# Designing a minibinder against an arsenate reductase family protein

The site on this arsenate reductase family protein is crowded with lysines and arginines, set among glycines, serines and threonines that leave stretches of backbone accessible. A binder has to meet those long, flexible, positive side chains while also fitting the polar surface between them, and any charge it buries must repay the cost of shedding water.

Target sequence: MALDFYWYPKCGTCRKAKKWLEDHGKEINGIHIAEQPPSKEKLKELYEKSGLELKKFFNTSGQKYRELGLKDKLQSMSEDEQLELLASDGMLIKRPITTDGSKVTVGFKEDQFKTYWL

Starting binder, 66 residues: GRAERFLRRFKRRSPMSFRDFIEENFDDEGDLVRGASSDDEAFRRIVDWMDEEDLEDFFDEADEFF

Here is the predicted structure of the unmutated complex.
Amino acid sequence: MALDFYWYPKCGTCRKAKKWLEDHGKEINGIHIAEQPPSKEKLKELYEKSGLELKKFFNTSGQKYRELGLKDKLQSMSEDEQLELLASDGMLIKRPITTDGSKVTVGFKEDQFKTYWL
Amino acid sequence: GRAERFLRRFKRRSPMSFRDFIEENFDDEGDLVRGASSDDEAFRRIVDWMDEEDLEDFFDEADEFF
């Protein structure tokens, strides 16, 4: 069964995670986060299944995040507003996001990937 | 803290400059450090931008690269 893998090819963390999954025999369905951004409804599902704080879904180092001043604004936004904002521009979304439809990880840490995906 | 531990280990183990490592492996953080005059300046830019939680997350990810 293929894992959905939301990624940006120029992101080194994404390339490392993709290689790790492939090296361990996992099939992946790569979804380019900027060209095929997940809908607000999909983002809500991913967030709810992840058990993470919603801030973890933001690419806080990204140029768009900096330009919008989100470091100072996120804490004043509702979760619905934050999900809407993430859905508005895939460059705001932290990557990679890996899921089998039940479990969700954000970013790449080898010990976490071993636990979640092997 | 976490960032300083990473930098000490990096300097001992890697032939790359910290600036080059960041620019080569990270698109967004590479943009943040571009044009820094030294590795210390690049490091300070990252530390000044990120809150403590983001620093922990970032340097945990960076550890996976070496």
């Amino acid at each position: 069964m293929a894992l959905d893998f939301y990624w940006y090819p120029k992101c080194g963390t994404c390339r490392k995670a993709k290689k790790w999954l492939e090296d361990h025999g996992k099939e992946i369905n790569g979804i380019h986060i900027a060209e095929q951004p997940p809908s607000k409804e999909k983002l809500k599902e991913l967030y709810e299944k992840s058990g993470l704080e919603l801030k973890k879904f933001f690419n806080t180092s990204g140029q768009k995040y900096r330009e919008l001043g989100l470091k100072d604004k996120l804490q004043s936004m509702s979760e619905d507003e934050q999900l809407e904002l993430l859905a508005s521009d895939g460059m705001l979304i932290k990557r990679p996001i890996t899921t089998d439809g039940s479990k969700v990880t954000v970013g790449f840490k080898e010990d976490q990937f071993k636990t979640y995906w092997l | 803290g976490r960032a300083e531990r990473f930098l000490r280990r990096f300097k001992r183990r890697s032939p790359m400059s910290f600036r080059d490592f960041i620019e080569e492996n990270f698109d967004d953080e590479g943009d943040l450090v571009r044009g820094a005059s030294s590795d210390d300046e690049a490091f300070r830019r990252i530390v000044d931008w990120m809150d403590e939680e983001d620093l922990e997350d970032f340097f945990d990810e960076a550890d996976e690269f070496f």

All structures and binding changes here are computed, and none has been checked by measurement. Substitutions are always in the binder, and each mutant is built on and compared with the current lead, which at first is the starting design.

## Helices 3 and 5 against the target

The first mutant is D27->P + E53->S. In helix 3, D27 lies against the target's Y8, K10 and C11 and forms a salt bridge with R95. In helix 5, E53 pairs with the target's K56 but sits near a target glutamate, also numbered 53. This mutant is expected to be a much stronger binder and becomes the current lead. P27 keeps the packing without the salt bridge, S53 hydrogen-bonds to K56, and the binder's E24 and N25 gain hydrogen bonds to the target's R15. Proline may stiffen the start of its helix and serine may relieve repulsion, but their contributions cannot be separated.

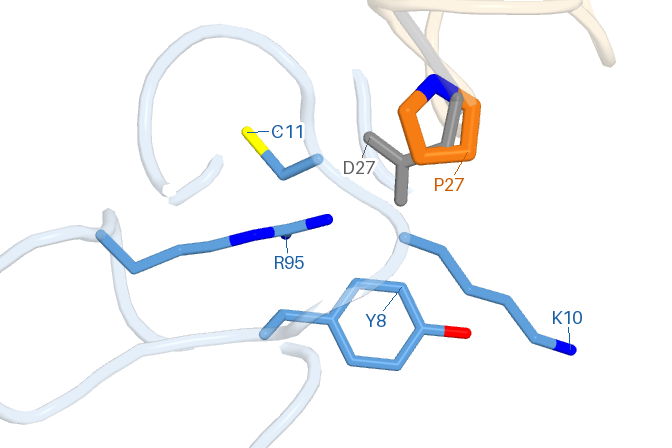
D27->P beside the target's Y8, K10, C11 and R95, with the old side chain in gray, the new one in orange and target residues in blue. These views use one predicted model apiece and draw its polar contacts as dashes; the text follows the consensus of the predictions, so the two can differ.

F65->L changes a helix 5 ring that rests on the target's G12 and K16. The expectation is a far weaker binder. Leucine reaches the same residues, but the binder's D28 loses its packing on the target's S61 and G62, and S53 loses its hydrogen bond. A flat ring probably covers the glycine surface better than a branched side chain, helping to hold the whole binder in place.

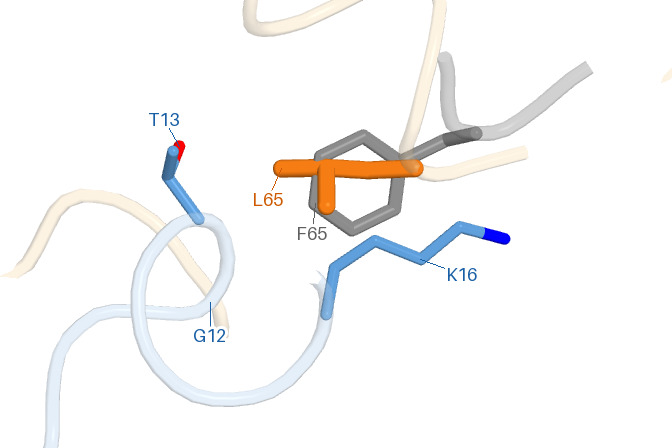
F65->L with the target's G12, T13 and K16.

D31->L + M50->L alters two peripheral residues: D31 grazes the target's Q63 and R66, and M50, in a loop, brushes S61. A weaker binder is expected. L31 settles against Q63, while L50 makes only glancing contact with T60 and S61. The added packing may not make up for removing an acid near an arginine, though either substitution could be responsible.

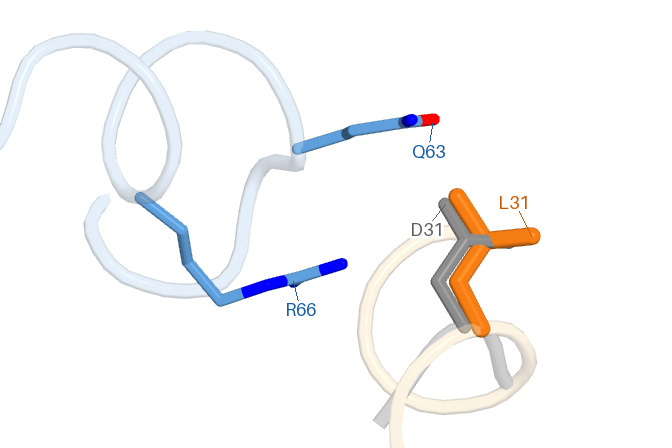
D31->L with the target's Q63 and R66.

E64->K reverses a charge in helix 5. E64 packs against the target's F108 and K109 and hydrogen-bonds to the backbone of E110, despite that residue's like charge; its own backbone bonds to K16. The mutant is expected to be a much weaker binder. The model cannot place it reliably on the target, so its contacts are unknown. Lysine cannot accept a hydrogen bond from a backbone NH and would face K16 and K109, which plausibly outweighs any attraction to E110.

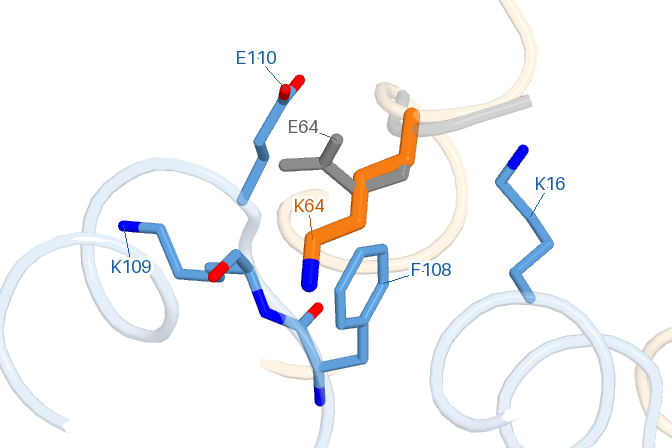
E64->K, with the mutant laid onto the earlier design's pose, beside the target's K16, F108, K109 and E110.

## The scaffold and the rim of the interface

D63->E lengthens a helix 5 acid that has no lasting contact with the target. It is expected to make a stronger binder and is carried forward. E63 also stays clear of the target, but its neighbors E64 and F65 regain packing on the target's K16 and T13, respectively, while N25 loses its bond to R15. Glutamate favors a helix more than aspartate does, so it may steady this end of the binder.

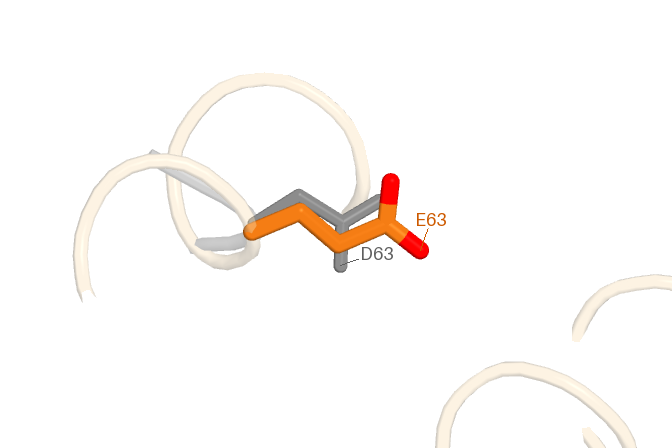
D63->E, with no target residue close enough to be drawn.

V33->A trims a helix 3 residue that likewise makes no steady contact. The resulting design is expected to be a stronger binder and takes over as the current lead. A33 remains off the interface, and the hydrogen bond from the binder's N25 to the target's R15 returns. Alanine suits a helix better than β-branched valine, so an indirect effect through the fold is plausible.

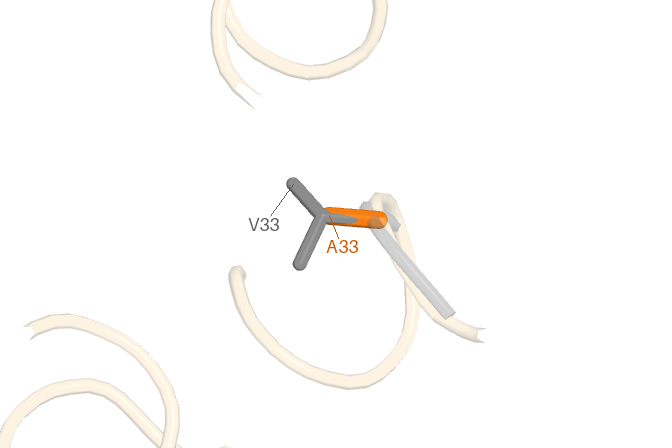
V33->A, with no target residue near enough to show.

I22->L + M50->L pairs a helix 2 position away from the target with the loop methionine, which now skims the target's S61 and K71. Expected binding is about the same, and neither substitution is kept. L22 makes no steady contact, and L50 lightly touches T60 and S61. Elsewhere, the binder's D31 and D54 gain salt bridges to R66 and K56, and N25 loses packing on G12. Since L50 is tolerated here, D31->L becomes the likelier cause of the earlier setback, although it is never tested alone.

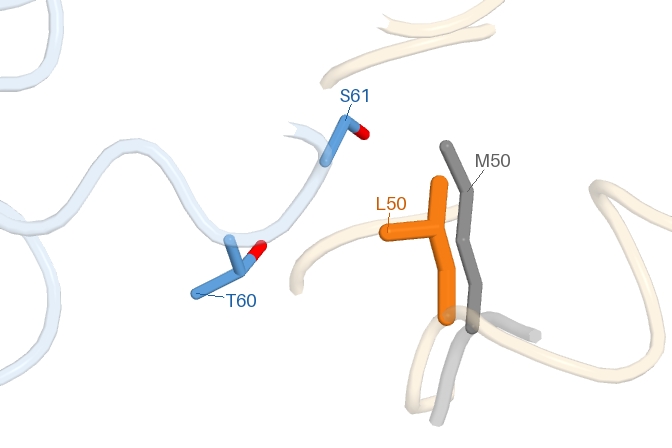
M50->L with the target's T60 and S61.

## Acidic contacts around S61, K55 and K109

E29->H + E64->K replaces two glutamates. E29, in helix 3, packs against and hydrogen-bonds to the target's S61, while E64 lies among K16, F108, K109 and E110. The pair is expected to give a far weaker binder. H29 keeps the packing but not the hydrogen bond, and K64 only grazes K16 and F108. E64->K alone is already damaging in an earlier lead, so this says little about histidine at 29.

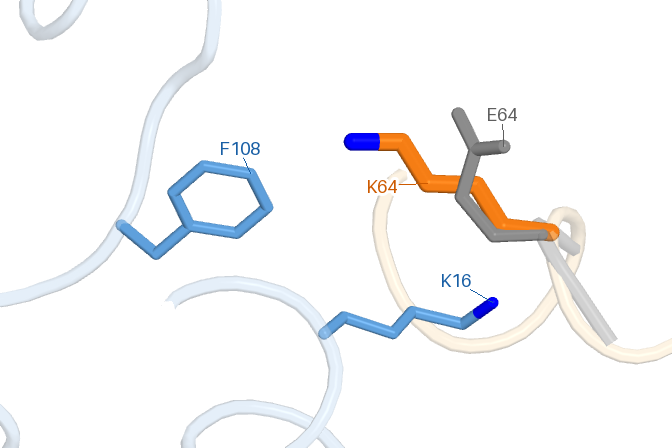
E64->K, with the old binder laid onto the new pose, beside the target's K16 and F108.

In E29->L + D51->S, the S61 contact changes together with a loop aspartate that forms a salt bridge with the target's K55. This design is expected to be a weaker binder. L29 rests on S61 with no hydrogen bond, and S51 touches K71 instead of pairing with K55. The binder's W49 also loses its bond to the T60 backbone and its packing on Y65. Removing two acids from a basic site is a likely cost, but the blame cannot be divided.

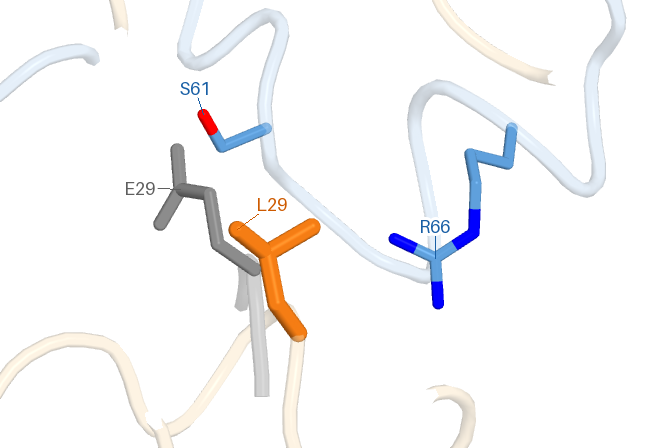
E29->L with the target's S61 and R66.

## Helix 1 and helix 3

K11->R exchanges one basic residue for another in helix 1, at a position with no steady target contact. The mutant is expected to be a comparable binder, so the current lead stays. R11 does not engage the target either, and the charge is unchanged.

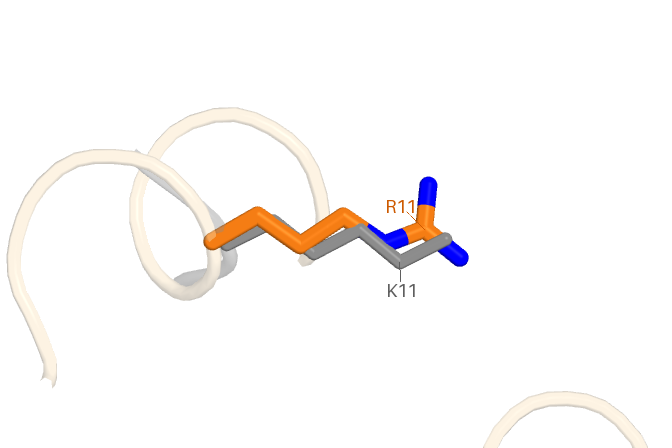
K11->R, with no target residue within drawing range.

L32->A shortens a helix 3 side chain that lies against the target's R66. A much weaker binder is expected from this single substitution. A32 no longer holds that contact, and the binder's W49 loses its interactions with the target's Y65 and K71. Leucine probably both covers the hydrocarbon part of the arginine and helps seat the tryptophan, which would explain so large an effect.

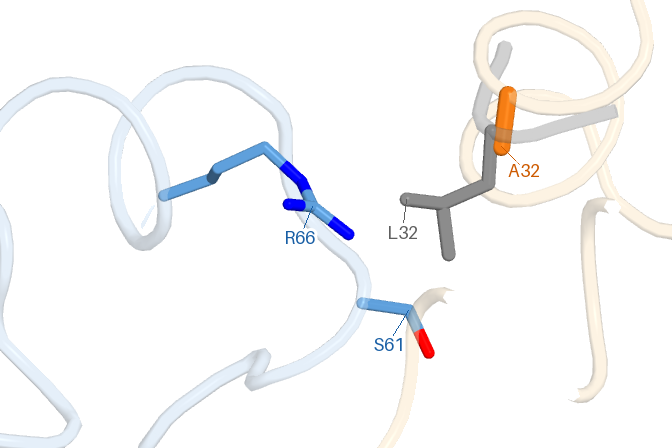
L32->A with the target's S61 and R66.

A3->K adds a positive charge to helix 1, where A3 has no lasting target contact. No real change in binding is expected, and the substitution is not adopted. K3 also stays off the target, presumably too far away for its charge to matter.

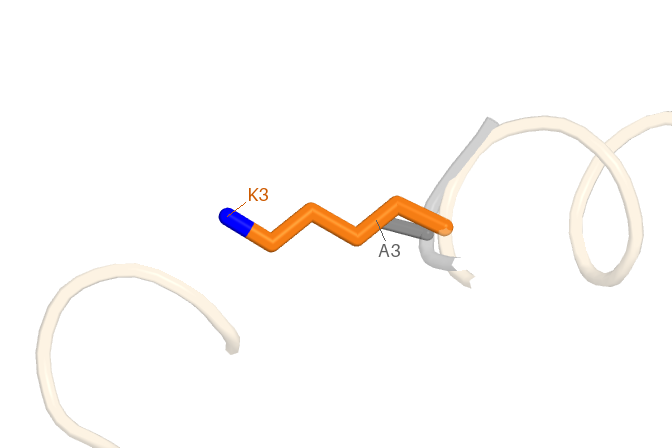
A3->K, with no target residue close enough to appear.

E29->K changes only the glutamate that packs against and hydrogen-bonds to the target's S61. It is expected to yield a far weaker binder. K29 keeps both interactions, yet the binder's D28 slips off S61, W49 loses its bond to the T60 backbone, and N25 loses its bond to R15. A hydrogen bond to S61 is evidently not enough. Negative charge probably matters here, near the target's R66, with the reversal disturbing neighboring contacts.

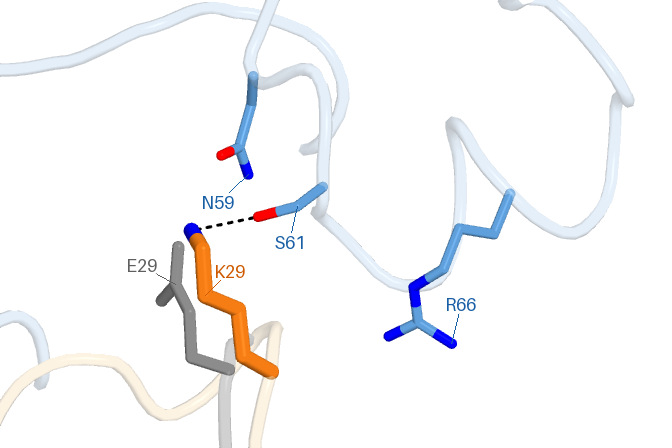
E29->K with the target's N59, S61 and R66.

## Helices 4 and 5 along K55 to K71

S53->N + D57->I changes two partners of the target's K56: S53 hydrogen-bonds to it and D57 forms a salt bridge. The mutant is expected to be a weaker binder. N53 only brushes K56, I57 makes slight contact with K56 and K94, and the binder's D54 loses its salt bridge to K55. These lysines seem to need well-placed polar partners, though neither substitution is isolated.

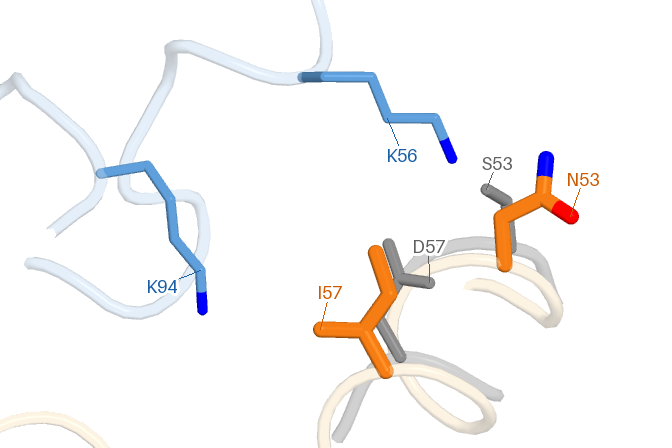
S53->N + D57->I with the target's K56 and K94.

W49->E replaces the helix 4 tryptophan, which lies against the target's Y65, R66 and K71, hydrogen-bonds to the T60 backbone and bonds to K71 through its own backbone. Here too, the expectation is a weaker binder. E49 retains only packing on R66, and the binder's S53 loses its bond to K56. Even among basic residues, an acid apparently cannot replace the broad surface and NH donor of an indole.

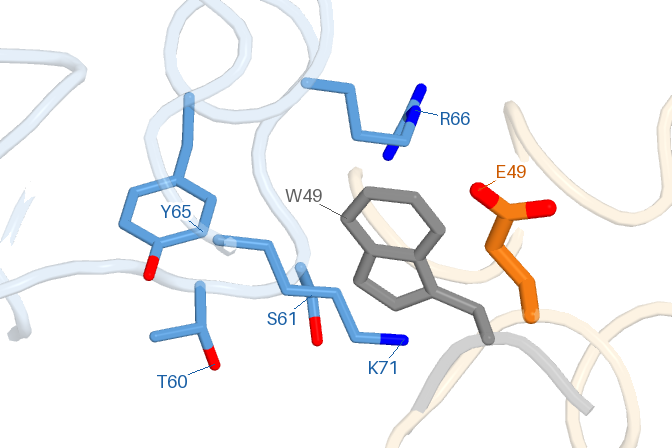
W49->E with the target's T60, S61, Y65, R66 and K71.

E29->N + D54->H alters the S61 contact along with a helix 5 aspartate that pairs with the target's K55 and both packs against and hydrogen-bonds to T60. Together they are expected to make a much weaker binder. N29 stays on S61 and bonds to its backbone, while H54 keeps the T60 interactions but merely packs against K55. The binder's W49 and S53 lose their bonds to T60 and K56. Both new residues still hydrogen-bond, so lost negative charge is a plausible cause, without singling out either position.

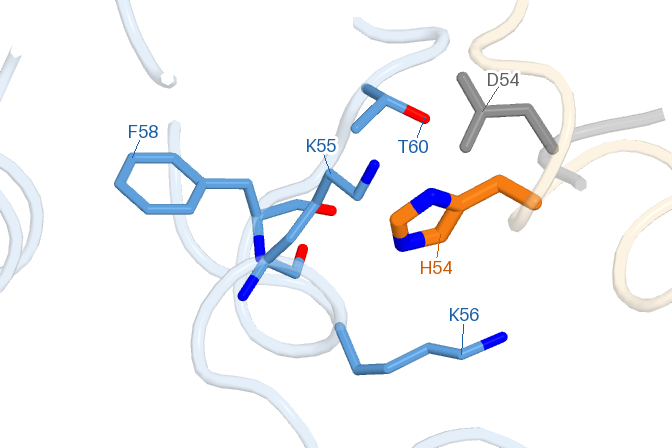
D54->H with the target's K55, K56, F58 and T60.

## What this target wants

The best design overall carries D27->P + V33->A + E53->S + D63->E. It is expected to be a much stronger binder than the starting design, and its interface is modelled with confidence.

Final binder: GRAERFLRRFKRRSPMSFRDFIEENFPDEGDLARGASSDDEAFRRIVDWMDESDLEDFFDEAEEFF

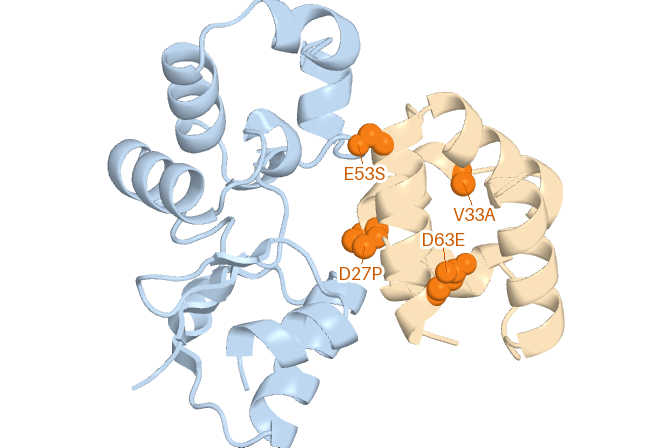
The final complex, with the target in pale blue, the binder in pale orange and side chains that differ from the start as orange spheres.

The predictions favor large hydrophobic side chains at three binder positions: L32 on the target's R66, W49 across Y65, R66 and K71, and F65 over G12, T13 and K16. Each is supported by a single substitution, and even leucine is a poor stand-in at 65.

They also favor glutamate at 29, by the target's S61, and at 64, by K109 and the E110 backbone. Evidence from paired substitutions supports keeping the binder's D31, D51 and D54, near R66 and K55, and S53 and D57 at K56. The binder's D28, D60 and E61 pair with R95, K109 and K94, and E24 and N25 bond to R15, but these positions remain untested.

Not every salt bridge has to stay, since the predictions favor P27 and S53 together over two acids. Off the interface, they favor the helix-friendly A33 and E63 and are indifferent to the helix 1 changes tried. The moves to avoid are placing lysine at 29 or 64, shrinking the three hydrophobic side chains, and stripping the remaining acids from the face that meets the target.